Researcher: The target is a PqqD family protein from a Bdellovibrionales bacterium, possibly just one domain of it: MWKQHKDVVTQENKEGAFLLHMQTGVYFGLDEVGKIIWSQLKNSCNTKDIYEFIASSYNIPIHQAKSDTLEFIQHLQENELIVEEL

The starting binder is a nanobody: EVQLAESGGGLVEPGGSLRLSCAASGRVDDVDSNGWGRQAPGKQRELVATIDTEGNINYVDSVKGRFTISRDNAKNTVYLQMNSLKPEDTAVYYCNAIVELTDFMTRYSWGQGTQVTVSS

This is the structural model for those sequences.
Amino acid sequence: MWKQHKDVVTQENKEGAFLLHMQTGVYFGLDEVGKIIWSQLKNSCNTKDIYEFIASSYNIPIHQAKSDTLEFIQHLQENELIVEEL
Amino acid sequence: EVQLAESGGGLVEPGGSLRLSCAASGRVDDVDSNGWGRQAPGKQRELVATIDTEGNINYVDSVKGRFTISRDNAKNTVYLQMNSLKPEDTAVYYCNAIVELTDFMTRYSWGQGTQVTVSS
Repeated sequence: MWKQHKDVVTQENKEGAFLLHMQTGVYFGLDEVGKIIWSQLKNSCNTKDIYEFIASSYNIPIHQAKSDTLEFIQHLQENELIVEEL
Repeated sequence: EVQLAESGGGLVEPGGSLRLSCAASGRVDDVDSNGWGRQAPGKQRELVATIDTEGNINYVDSVKGRFTISRDNAKNTVYLQMNSLKPEDTAVYYCNAIVELTDFMTRYSWGQGTQVTVSS
């Protein structure tokens, strides 16, 4: 299960979101799809629920949604934007 | 990650020139574009110039014809040549590195900044 890091500040707009990690000082830009995935992580969420939601929302094959979501989650983790919860 | 270090700022008279340098280290091969921004006292930071890996360059109107951005890929260094400097160019100048991590997410890295002061 993954959840947004407590020290990440989010500013949303209709086109996406900007993230600031208060401890690292690094900024991130998310497009509309990235914002939607990020919003699912406001509460603890498993990766399967996320990519199933993306596949149905964008009418794409589940294996492509899984690949895209796993890649995105990996980048969020590598940049300390999310934390793992049991 | 990419670390950025600016240098070359200083005090210069109106009409003078300065050349700013931005040395990049770390995962520099991931960088998709570089740029320079500036922040004057009491104002918001504004982007001034950008250059991407294909060599496409953009400037804001207030500096067109006076500033030139360039990149030396062998040195992982980005330059901003500033000519015909005016008092309103006085600001802290920051370089940035833009990394497109996925189709959905972009990382922005900024340096610590270098002061440019234009006064008589």

Where do they meet?

Modeller: The binder's CDR3 loop lies along the target's strand from Val26 to Leu30 and against helical residues including Val33, Ile37, Phe72 and His75. Numbering is sequential along each chain, so residues from 100 upward are always the binder's. All structures and binding changes here are computed, reflecting how a structure prediction model rates each variant's interface, and none is measured.

Researcher: The starting design is our first template, the best design so far. Its Met105 rests against the target's Leu30, Phe72, His75 and Leu76. What does Met105 to Gln do?

Modeller: It is predicted to be strongly deleterious, and the binder can no longer be placed reliably. Glutamine is similar in length, but its polar amide probably suits this mostly hydrophobic pocket poorly.

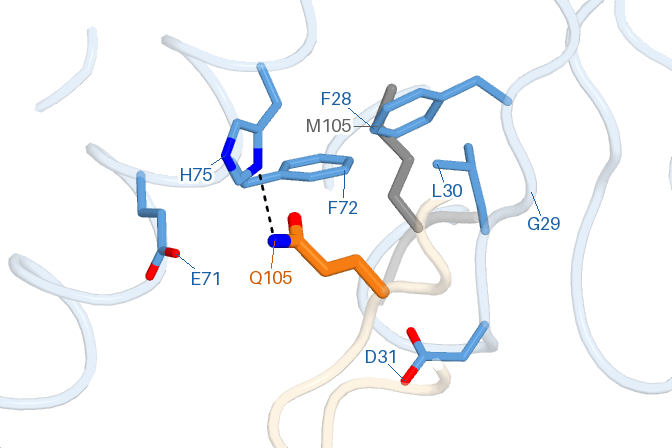
Met105 to Gln near the target's Leu30, Phe72 and His75, with the old side chain gray, the new one orange and target residues blue. Only one of the repeated predictions is pictured each time, with dashes for its possible hydrogen bonds; only those that persist from model to model count as bonds in the text.

Researcher: Arg107 lies against Val26 and Phe28 and hydrogen-bonds to Asn79. What about Arg107 to Phe?

Modeller: That mutation is predicted to be deleterious, leaving the binding geometry uncertain. A rigid ring may fit less well than a flexible chain with a charged, hydrogen-bonding tip.

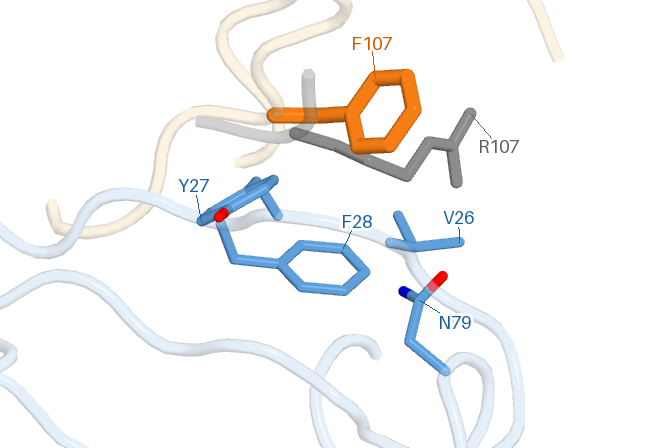
Arg107 to Phe, with the target's Val26, Phe28 and Asn79.

Researcher: Thr102 touches Glu71 and His75. Phe104 contacts Asp31, Val33, Ile37, Asp68 and Phe72, and makes a backbone hydrogen bond with Asp31. Suppose we combine Thr102 to Ile and Phe104 to Asn?

Modeller: The pair is predicted to be highly deleterious, with no dependable docking. Isoleucine may crowd the helix, or asparagine may leave the hydrophobic patch uncovered; this step cannot separate them.

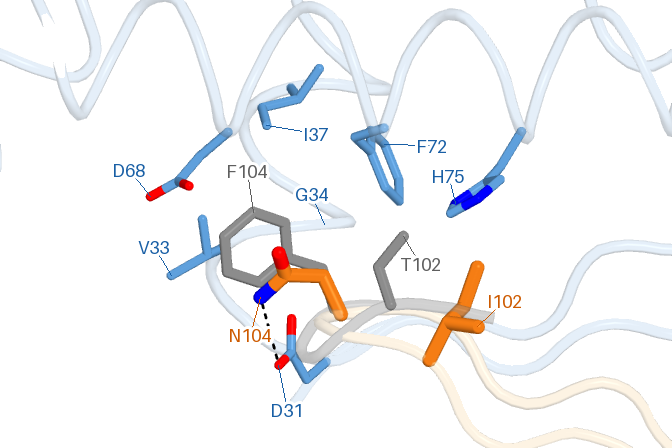
Thr102 to Ile and Phe104 to Asn, with the target's Val33, Ile37, Phe72 and His75.

Researcher: Asp103 only grazes Asp31. How does Asp103 to Asn fare with Thr102 to Arg, beside Glu71 and His75?

Modeller: This step too is predicted to be strongly deleterious, and no clear arrangement emerges. Arginine near Glu71 looks attractive by charge, but may be too large there. Asparagine's share is unknown.

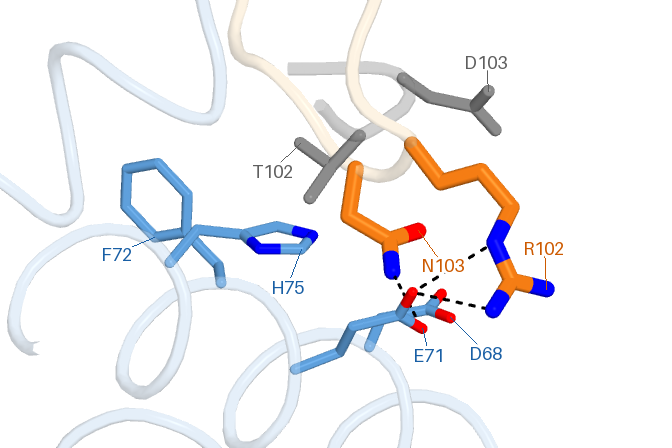
Thr102 to Arg and Asp103 to Asn, with the target's Asp68, Glu71 and His75.

Researcher: Leu101 sits against Phe28 and His75, with a backbone hydrogen bond to His75. What about Leu101 to Ile, plus Met105 to Gly in the Leu30 pocket?

Modeller: The predicted effect is severely deleterious, with the binder's position unresolved. Glycine would empty the pocket and loosen the loop, which fits the glutamine result, though isoleucine may contribute.

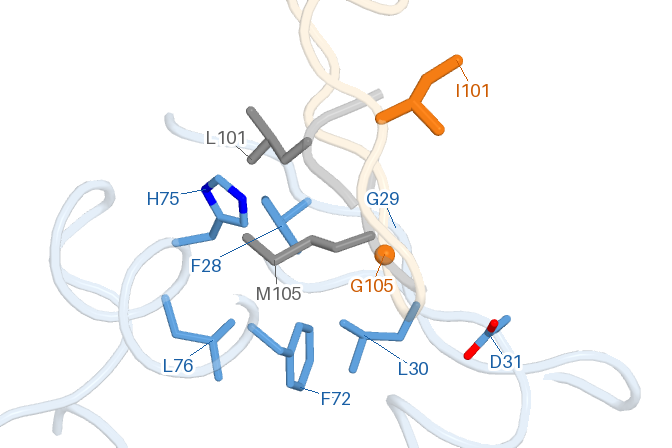
Leu101 to Ile and Met105 to Gly, with the target's Phe28, Leu30, Phe72 and His75.

Researcher: Tyr108 touches Tyr27 and Phe28 and pairs its backbone with Tyr27. What follows from Tyr108 to Arg, together with Phe104 to Gln on the Val33 and Phe72 patch?

Modeller: Together they are predicted to be neutral, so the template stays. Both backbone bonds survive. Gln104 touches Asp31, Val33, Gly34 and Phe72 but loses Ile37 and Asp68, while Arg108 gives up the packing. Apparently neither ring is indispensable, although opposing effects could cancel.

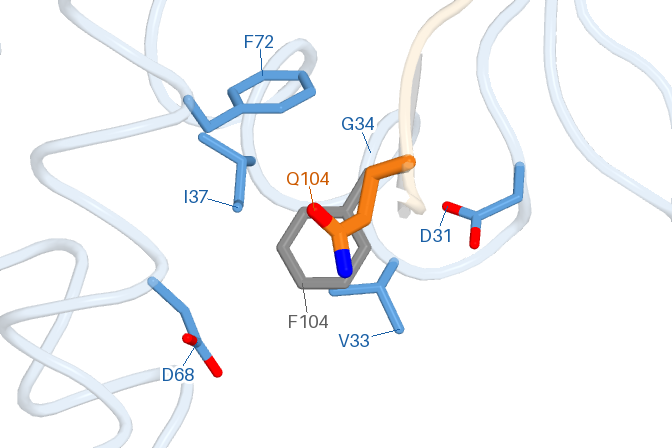
Phe104 to Gln, with the target's Asp31, Val33, Gly34 and Phe72.

Researcher: Next come Asp103 to Lys, at the fringe by Asp31, and Arg107 to Lys, by Val26, Phe28 and Asn79.

Modeller: This combination is predicted to be beneficial and becomes the template. Lys103 rests on Asp68 and forms a salt bridge with it, Lys107 keeps arginine's contacts, and Phe104 also reaches Gly34. Replacing a negative charge near target aspartates is a plausible reason, but neither mutation is tested alone.

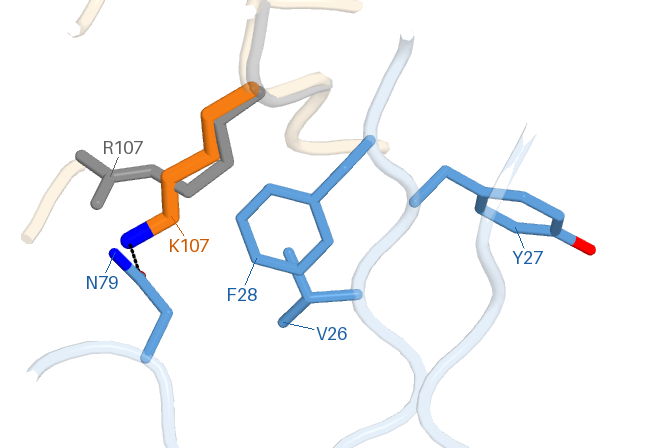
Arg107 to Lys, with the target's Val26, Phe28 and Asn79.

Researcher: On that template, what about Thr102 to His, against Glu71 and His75, with Lys107 to Trp, against Val26, Phe28 and Asn79?

Modeller: They are predicted to be strongly deleterious, giving no trustworthy complex. Either could be responsible, since the step repeats earlier patterns: more bulk at 102 and a ring at 107.

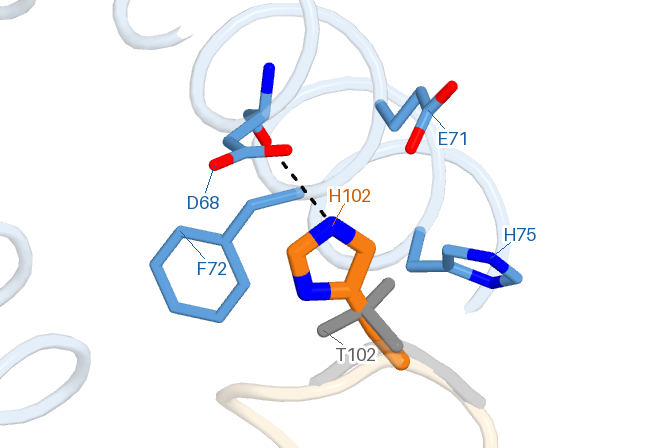
Thr102 to His, with the target's Glu71, Phe72 and His75.

Researcher: And Thr102 to Ser at that same helix, with Phe104 to Trp on the patch around Val33, Ile37 and Phe72?

Modeller: The prediction is neutral, and neither is kept. Ser102 touches only Glu71. Trp104 retains the backbone bond and reaches Ile54 and Thr69 but leaves Gly34, while Lys107 loses its bond to Asn79. There seems to be room for a larger ring, without a net gain here.

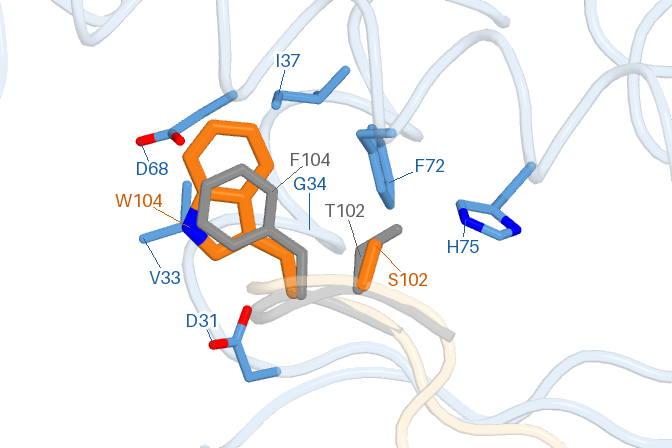
Thr102 to Ser and Phe104 to Trp, with the target's Val33, Ile37, Phe72 and His75.

Researcher: Tyr108 now contacts Phe18 as well as Tyr27 and Phe28. What does Tyr108 to Asp do alone?

Modeller: It is predicted to be beneficial, and joins the template. Asp108 keeps the backbone bond and packing with Tyr27 but loses the other rings. Thr102 shifts from His75 to Phe72, and Met105 loses a contact with Phe28. These contacts don't explain the gain, though they suggest the backbone pairing matters more than aromatic packing here.

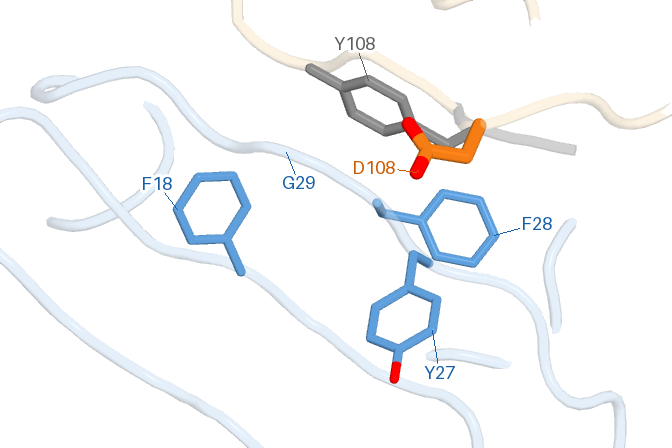
Tyr108 to Asp, with the target's Phe18, Tyr27 and Phe28.

Researcher: With Thr102 now against Glu71 and Phe72, how about Thr102 to Ser plus Phe104 to Tyr, over Val33 and Ile37?

Modeller: This pair is predicted to be neutral, leaving the template unchanged. Tyr104 reproduces phenylalanine's contacts, Ser102 touches Glu71 and His75, and Met105 trades His75 for Phe28. The added hydroxyl seems to find no new partner.

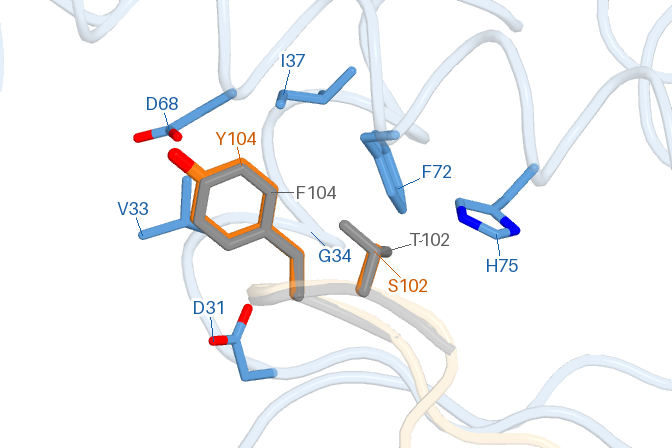
Thr102 to Ser and Phe104 to Tyr, with the target's Val33, Ile37, Phe72 and His75.

Researcher: Thr106 pairs its backbone with Gly29, and its side chain also hydrogen-bonds to that residue's backbone. What about Thr106 to Val?

Modeller: Valine is predicted to be beneficial and is carried forward. It keeps the backbone pairing and nestles against Gly29 in place of the hydroxyl's bond, while Thr102 returns from Phe72 to His75. Glycine has no side chain, so a methyl group can probably cover the strand closely.

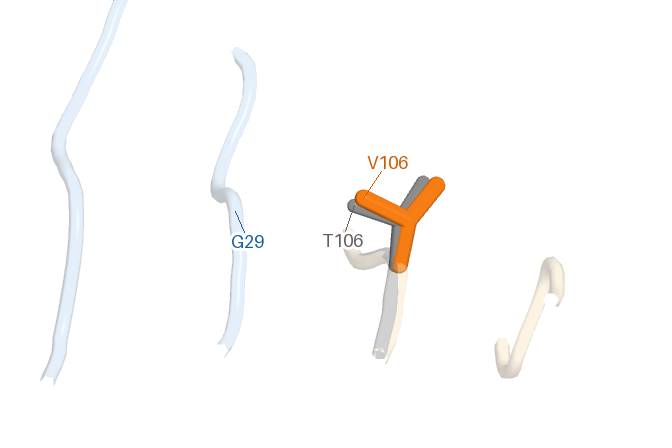
Thr106 to Val, with the target's Gly29.

Researcher: Suppose we make Leu101 to Phe, against Phe28 and His75, and Phe104 to Trp, against Val33, Ile37 and Phe72?

Modeller: The result is predicted to be strongly deleterious. Phe101 has no lasting target contact and Thr102 loses Glu71, although Lys107 regains Asn79, Met105 touches Phe28 and the binder's Trp110 meets Tyr27. Trp104 stays in its patch and is tolerated in an earlier pair, so suspicion falls on position 101, without proof.

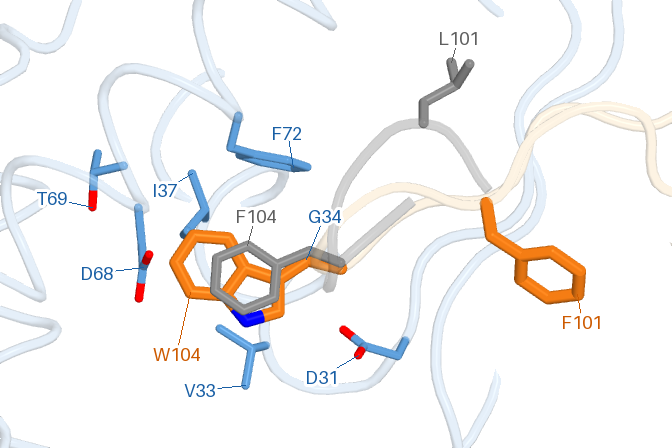
Leu101 to Phe and Phe104 to Trp, with the target's Val33, Ile37, Thr69 and Phe72.

Researcher: Glu100 makes no consistent target contact, and Lys103 has its salt bridge with Asp68. What about Glu100 to Arg with Lys103 to Ile?

Modeller: The two are predicted to be beneficial, and both enter the template. Ile103 still leans on Asp68 without the salt bridge, and Arg100 also has no steady partner. The contacts don't account for the gain. Arginine may keep the loop's charge favorable to this acidic surface, or isoleucine may steady its shape.

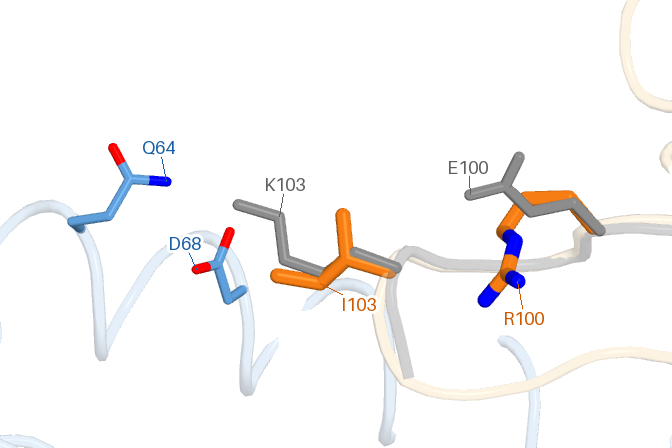
Glu100 to Arg and Lys103 to Ile, with the target's Gln64 and Asp68.

Researcher: What of Ile103 to Leu, beside Asp68, with Phe104 to Pro, where the ring covers the hydrophobic patch and the backbone bonds to Asp31?

Modeller: That is predicted to be severely deleterious, with no reliable placement. Proline lacks an amide hydrogen and constrains the backbone, so it probably disrupts the pairing with Asp31. Leucine's effect is not isolated.

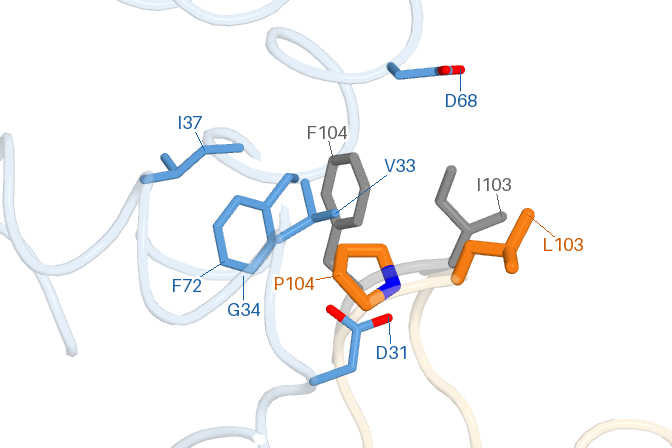
Ile103 to Leu and Phe104 to Pro, with the target's Asp31, Val33, Asp68 and Phe72.

Researcher: Val106 sits on Gly29 and pairs with its backbone. How does Val106 to Ser do?

Modeller: Serine is predicted to be deleterious. The backbone bond remains but the packing goes. Both serine and threonine trail valine, suggesting that nonpolar cover matters more here than a hydroxyl.

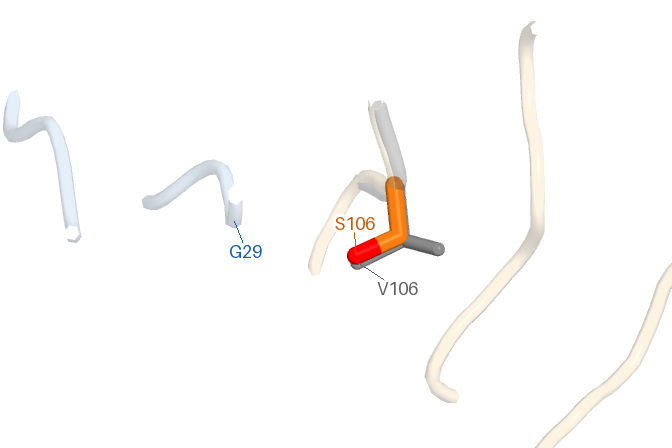
Val106 to Ser, with the target's Gly29.

Researcher: Which design is best overall?

Modeller: The template carrying Arg100, Ile103, Val106, Lys107 and Asp108, which is confidently placed and predicted to bind far better than the start: EVQLAESGGGLVEPGGSLRLSCAASGRVDDVDSNGWGRQAPGKQRELVATIDTEGNINYVDSVKGRFTISRDNAKNTVYLQMNSLKPEDTAVYYCNAIVRLTIFMVKDSWGQGTQVTVSS

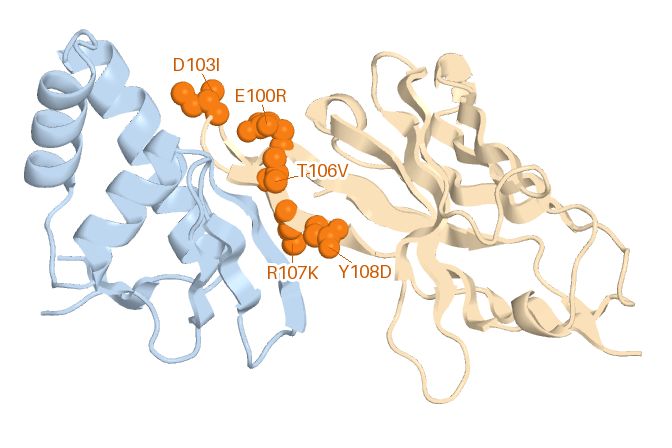
The whole final complex, with the target pale blue, the binder pale orange and side chains that differ from the start as orange spheres.

Researcher: So what does this target want from a binder?

Modeller: The predictions favor a loop whose backbone pairs with the target's Asp31, Gly29 and Tyr27 through binder positions 104, 106 and 108. They favor methionine at 105 in the pocket of Leu30, Phe72, His75 and Leu76, nonpolar valine at 106, and aspartate over tyrosine at 108. Position 107 suits a long, flexible, positive side chain across Val26 and Phe28, though the final design lacks the Asn79 bond.

Evidence from paired mutations points to leucine at 101, a small residue at 102, and arginine at 100 with isoleucine at 103. Phenylalanine at 104 covers Val33, Ile37 and Phe72, but tyrosine, tryptophan and glutamine each appear in neutral pairs. The predictions argue against glutamine at 105, serine at 106 and rings at 107 and, less certainly, against glycine at 105, proline at 104 and extra bulk at 101 or 102.